# A minibinder on SCAN domain-containing protein 3

The starting design was a 66-residue minibinder that laid two helices, a loop and a short strand against SCAN domain-containing protein 3 from Nosematidae. All structures and binding outcomes described here were computed, and none was measured.

Target sequence, possibly a single domain of the protein: MVNGCEICQSRRALVTSPIIRPIIAIHQRERYIVDLVDFRYYSDVNGGFKWMLVMVDFFSKYMWTVPLKEKSASAVVPAIRTIFMTFGPSFLLHSDNGREFCNELMTLMLDEFQVRHVKDRARSP

Starting binder: SEEEIYEEFREEASRLISEAVERARRGENLEEVQRELMRKLKELIKRYFPNFIVFLNPYVEFFVPQ

Predicted starting complex, target first:
Amino acid sequence: MVNGCEICQSRRALVTSPIIRPIIAIHQRERYIVDLVDFRYYSDVNGGFKWMLVMVDFFSKYMWTVPLKEKSASAVVPAIRTIFMTFGPSFLLHSDNGREFCNELMTLMLDEFQVRHVKDRARSP
Amino acid sequence: SEEEIYEEFREEASRLISEAVERARRGENLEEVQRELMRKLKELIKRYFPNFIVFLNPYVEFFVPQ
Repeated sequence: MVNGCEICQSRRALVTSPIIRPIIAIHQRERYIVDLVDFRYYSDVNGGFKWMLVMVDFFSKYMWTVPLKEKSASAVVPAIRTIFMTFGPSFLLHSDNGREFCNELMTLMLDEFQVRHVKDRARSP
Repeated sequence: SEEEIYEEFREEASRLISEAVERARRGENLEEVQRELMRKLKELIKRYFPNFIVFLNPYVEFFVPQ
């Protein structure tokens, strides 16, 4: 009887390892950076789309764009989740501290993929 | 002609990302480098796609060649 998929078995093996590994030598998907581009002024010509999500894998130089109709967690979180499911998650996700990125939906999704959220602190003044 | 616009955009985006990576590798503040890169990319997007910001599919993705 086959006892499951290779991915499930690989994850179990990794959980049992106490080995400390240098991070800097291993992963291309270490850091994605994400933000939104404001296209609200052009929504009439763009079928109601008002925002564009931009995500970049900083070290591998991959870039994604996703048009969105609103600046909200309910639009942003599923878009990022789809990128993670299709191309793989990063170790870190870097964003500003806007409410579209800093919310319970994002926290739950990032915890699902074990992604650490790094927020830009330049927002305060 | 859309294909030509995407190719030019991809080349420019690759240049901006490569510059930012080199600044980070030289030890510049990573948060500042990443914020500045994102600002430049957002400006680039608006320059290249002012009349093509509607996408029929929910995703537009680029792969910047190594």

Both helices gathered around target F58, and helix 2 continued across the target's sheet toward F39. The binder's loop passed target N46, and its strand paired with the target backbone at M63. Each variant was made from the baseline, the best design up to that point.

## The helices and the target's sheet

With Q34Y/I45W, predicted binding weakened sharply. Binder Q34 had hydrogen-bonded to target H94, and I45 had nestled among target F39, M52, V54 and M63. The variant could not be placed reliably, so crowding by the larger rings is only a guess.

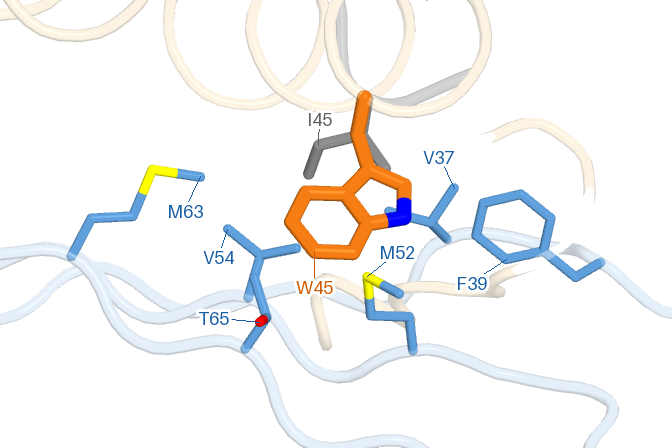
I45W laid onto the baseline pose, with the old side chain gray, the new one orange, and target residues including F39, M52 and V54 blue. These views use one predicted model apiece and draw its polar contacts as dashes; the description keeps to bonds found in a majority of the models.

Introduced into this binder, R35Y/L37Y/L41K was a major setback for modeled binding. Binder R35 had formed a salt bridge with target D120, L37 had leaned on target F58, and L41 had grazed target V56. No dependable pose emerged. Losing an ion pair and putting a charge near a nonpolar surface could both have hurt.

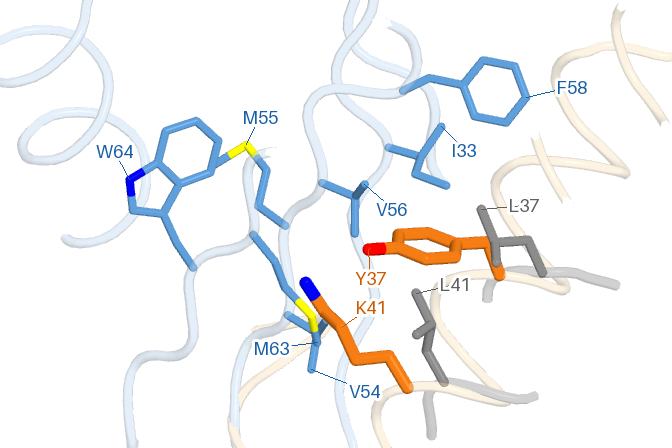
L37Y and L41K laid onto the baseline pose near target V56, F58 and M63.

The V21A/L41K variant's predicted affinity sank far below the baseline. Alanine shortened a side chain that had touched target F58, and lysine again replaced the leucine near target V56. Without a trustworthy pose, their effects could not be separated.

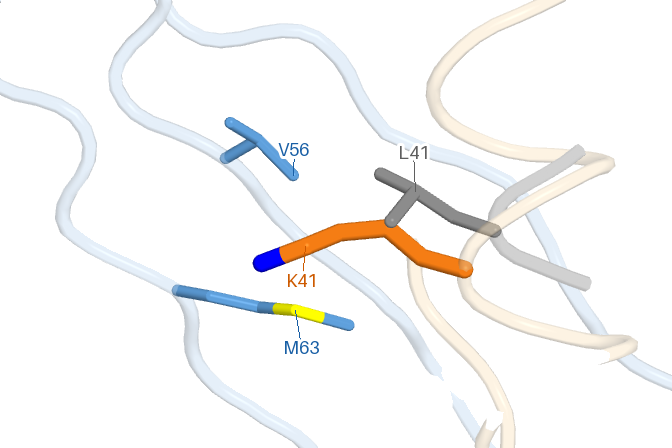
L41K overlaid on the baseline pose beside target V56 and M63.

## The strand, the loop and their neighbors

With F9L/E61F, computed binding fell steeply. Binder F9 had rested on target M63, and E61 on target F87. An aromatic partner for F87 looks reasonable chemically, but the model gave no reliable arrangement in which to judge it.

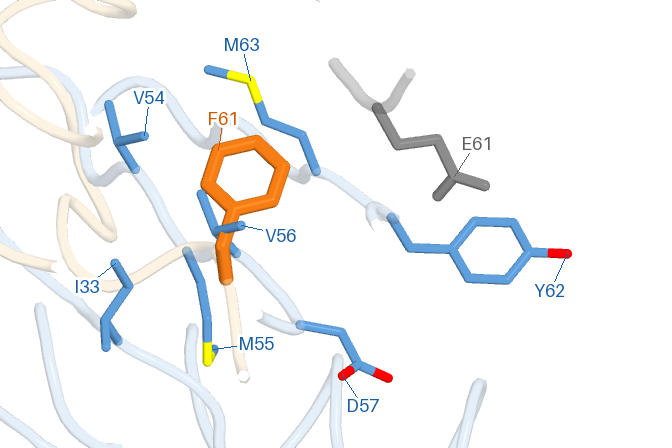
E61F overlaid on the baseline pose, with target V56, Y62 and M63.

Y59G/E61V was a large setback for predicted binding. Glycine removed the ring that had lain against target V66 and T82, while valine replaced the acid beside target F87. The variant's placement was uncertain, leaving the loss unexplained.

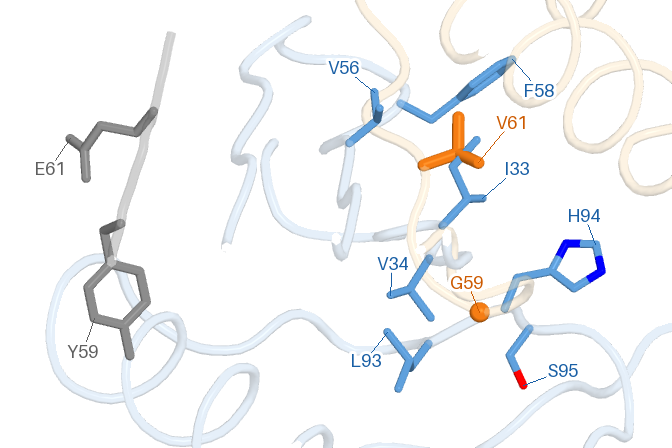
Y59G and E61V laid onto the baseline pose, with target I33, F58 and H94.

The K42R/I53K variant's modeled affinity dropped far below the baseline. Binder K42 had paired with target D35 and hydrogen-bonded to the backbone of target L36, while I53 had met target N46. Arginine keeps the charge but changes the geometry, and lysine adds a charge to the loop. No convincing pose showed which mattered.

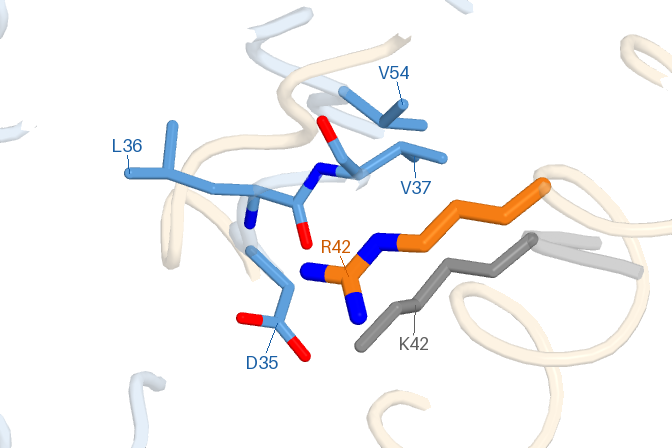
K42R superimposed on the baseline pose near target D35, L36 and V37.

With I53V/E61P, expected binding weakened greatly. Valine trimmed the side chain next to target N46, and proline replaced the strand residue touching target F87. Proline lacks an amide hydrogen and may have disturbed the strand, though the complex was too uncertain to tell.

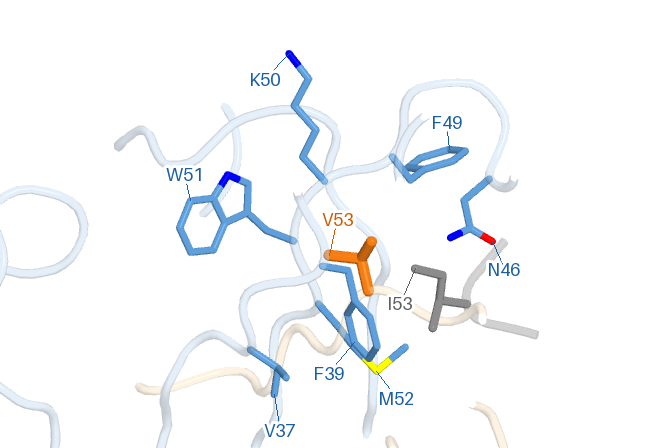
I53V laid onto the baseline pose near target F39, N46 and F49.

## The middle of helix 2

Introduced together, I45H/K46H was a severe setback for computed binding. Binder I45 had occupied a hydrophobic patch, while K46 had stretched over target V37 and F39 to bond with the D38 backbone. Histidine plausibly offers neither the greasiness of the one nor the reach of the other, but no reliable pose confirmed this.

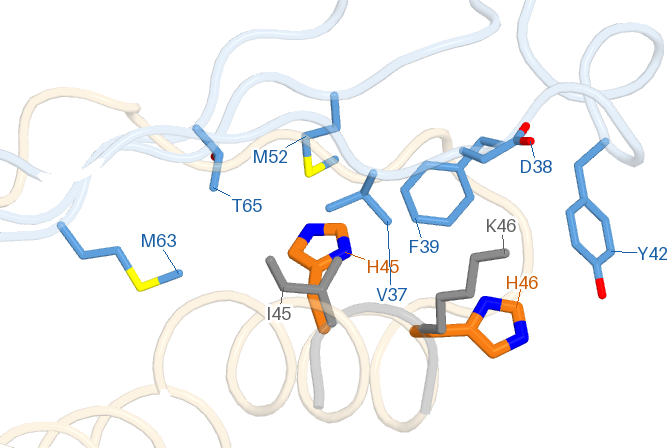
I45H and K46H overlaid on the baseline pose by target V37, D38, F39 and M52.

The L41Q/E61L variant's predicted affinity fell far below the baseline. The old residues had lain by target V56 and F87, and the new ones could not be located with confidence. Every polar replacement of binder L41 had now fared badly, suggesting a role in the binder's core, although none was made alone.

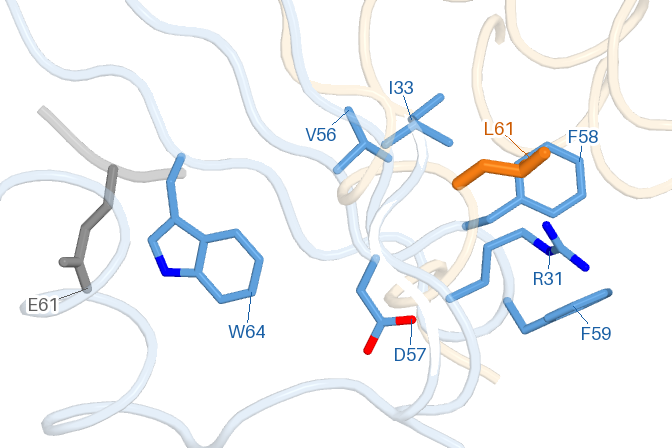
E61L superimposed on the baseline pose, with target V56, F58 and F59.

With S18T/M38H/I45V, modeled binding weakened drastically. Binder S18 had hydrogen-bonded to target K61, and M38 had spread over target I33, V34, D35 and V54. There was no credible new pose, but a rigid, polar histidine and a shorter residue at 45 might cover the sheet less well.

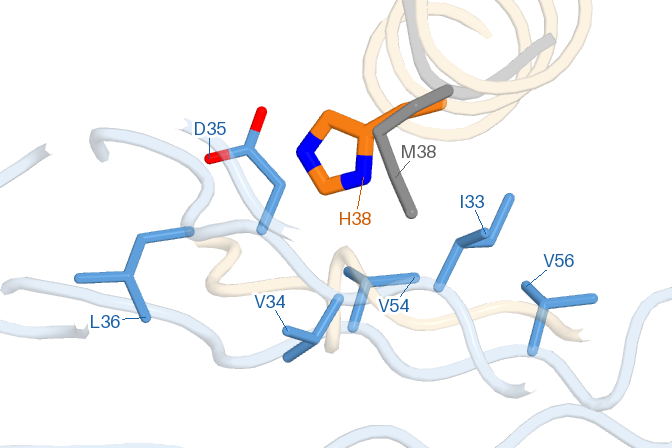
M38H laid onto the baseline pose over target I33, V34, D35 and V54.

## The start of helix 2 and the interface rim

L30A/F55L was a setback for predicted binding, though a less severe one. Binder L30 had contacted target R31 and F58, whereas F55 had only brushed target F49. Both replacements reduced nonpolar surface, a possible cause that the uncertain pose could not establish.

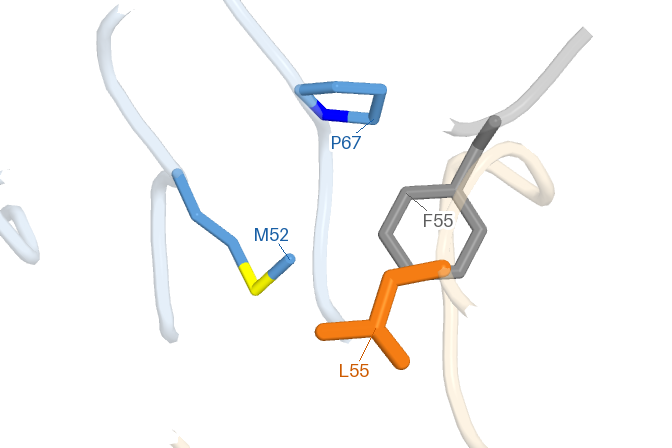
F55L overlaid on the baseline pose, with target M52 and P67.

The V33Y/V54L variant's computed affinity sank below the baseline. The valines had made only glancing contact with target F58 and V45, respectively. Enlarging them left no well-defined complex, and the contacts did not explain why.

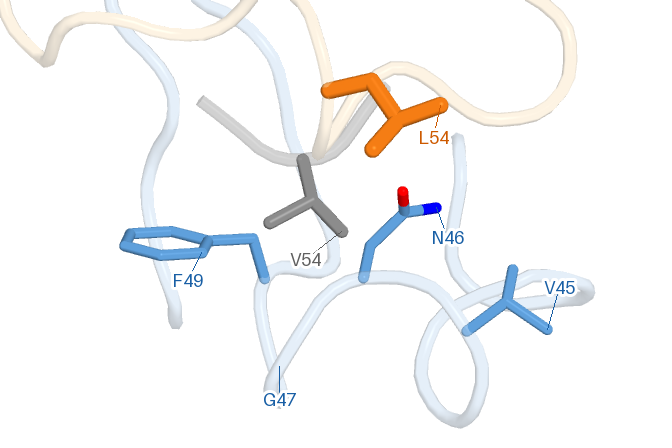
V54L laid onto the baseline pose near target V45, N46 and F49.

With Q34E/V64N, predicted binding improved greatly, and this variant became the baseline. Binder E34 kept the contacts with target I33, F58 and H94 and added a salt bridge to target R31. Nearby, binder E31 met target V118 and no longer sat close to the like charge of target D120, while binder V33 settled against target F58. The strand loosened: N64 lost valine's contact with target K61, V60 its backbone pairing with target T65, and E61 its contact with target F87. Better charge matching seems the likelier source of the gain, but neither replacement was isolated.

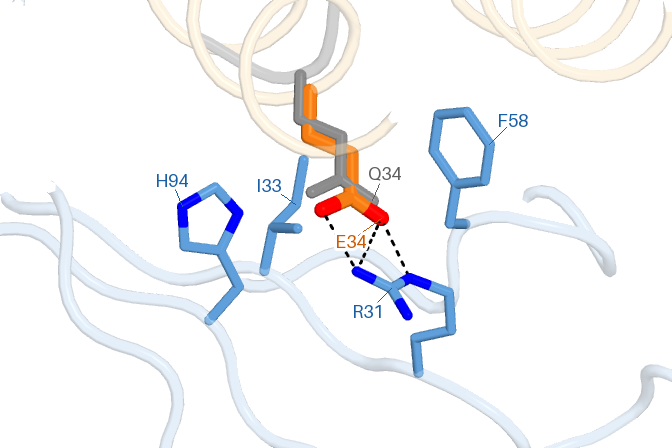
Q34E with target R31, I33, F58 and H94.

## Helix 1 and the strand edge

Introduced into the new baseline, F9I/F62K was a large setback for modeled binding. Binder F9 had rested on target M63, and F62 by now only skimmed target Y62 and M63. Neither new residue held a steady contact, and helix 2 lost some packing against target D120 and I33. The rings may have helped support the wider binding face.

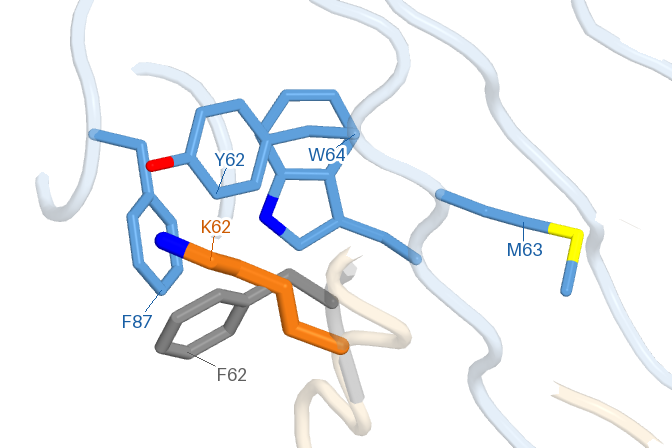
F62K with target Y62, M63, W64 and F87.

The V21Q/E61V variant's predicted affinity rose above the baseline, and both replacements were carried forward. Binder Q21 stayed against target F58 and added hydrogen bonds to the backbone of F58 and F59, which a valine side chain cannot make. Where E61 had hardly engaged the target, V61 tucked against its aromatic Y62, W64 and F87. Binder V60 also regained its pairing with target T65. Both sites appeared better matched chemically, and either could have driven the gain.

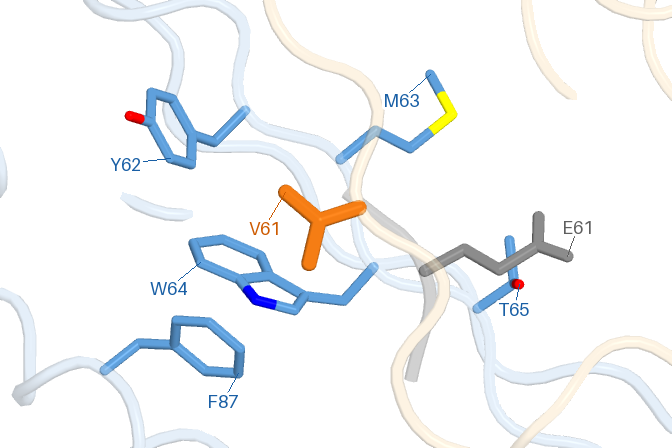
E61V with target Y62, W64 and F87.

With Y59G/F62V/P65L, computed binding improved, giving a new baseline. Glycine gave up tyrosine's packing against target V66, T82 and I83 and its hydrogen bond to T82. The strand, however, appeared to slip by one residue: binder V62 now faced target Y62, W64 and F87, while binder V61 and F63 paired with the backbone of target T65 and M63. Binder L65, which has the amide hydrogen that proline lacks, extended the pairing to target K61 and lay against K61 and M63. In the loop, binder P50 gained contacts with target Y42 and N46. Y59G and E61V had fared badly together in the starting design, so their value evidently depended on the surrounding sequence.

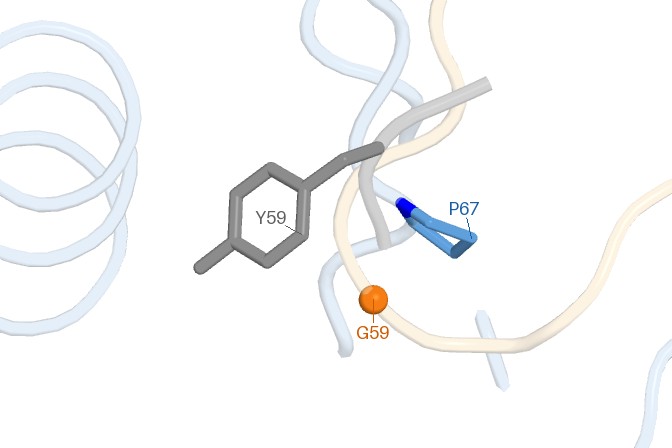
Y59G near target P67, with the old binder laid onto the new pose.

Q21N/E32N/L65R was a setback for expected binding, and the baseline stayed. The shorter N21 still bonded to the backbone of target F58 but no longer to that of F59. Binder R65 lost leucine's pairing and packing, and S14 lost its hydrogen bonds to target K61. Position 32 had no steady contact either way, so the other replacements are the likelier causes.

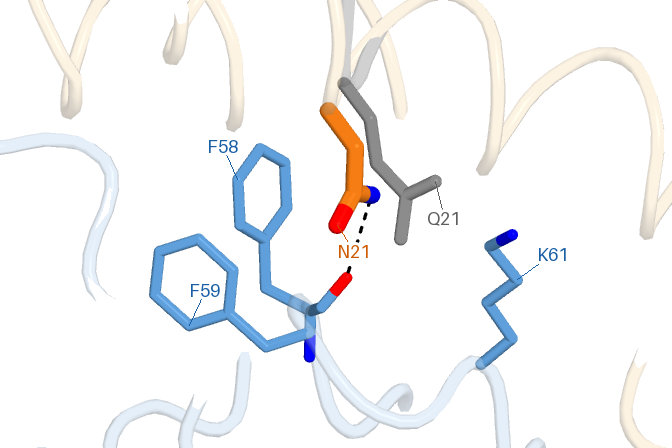
Q21N with target F58, F59 and K61.

## The whole interface

The best design carried V21Q/Q34E/Y59G/E61V/F62V/V64N/P65L. It was predicted to bind far better than the start, with a confidently modeled interface.

Final binder: SEEEIYEEFREEASRLISEAQERARRGENLEEVERELMRKLKELIKRYFPNFIVFLNPGVVVFNLQ

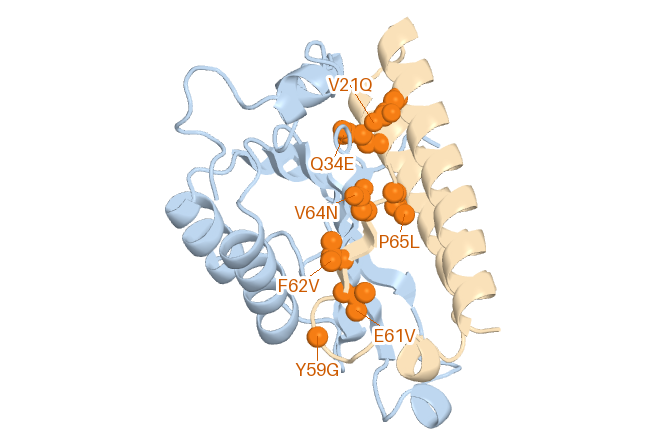
The final complex, with the target pale blue, the binder pale orange and side chains that differ from the start as orange spheres.

Around target F58, the predictions favored a nonpolar collar of binder A20, A24, L30, V33 and L37. Beside it, they favored an amide at 21 long enough to reach the backbone of both target F58 and F59, and an acid at 34 facing target R31 and H94. Over the sheet, the preferred designs kept hydrophobic M38, L41 and I45, basic R35 and K42 opposite target D120 and D35, and a long K46 reaching the backbone of target D38.

In the loop, the favored model set binder F52 against target F39, F49 and M52, with backbone bonds to target N46. Along the strand, the predictions favored a small hydrophobic side chain, finally V62, against target Y62, W64 and F87, and backbone pairing through binder 61, 63 and a nonpolar 65.

They disfavored variants with polar residues at binder 38 or 41, departures from isoleucine at 45, loss of the ring at 9, proline within the strand, or positive charge at 62 or 65. Because replacements always came in groups, these preferences are firmer for the combinations than for any single residue.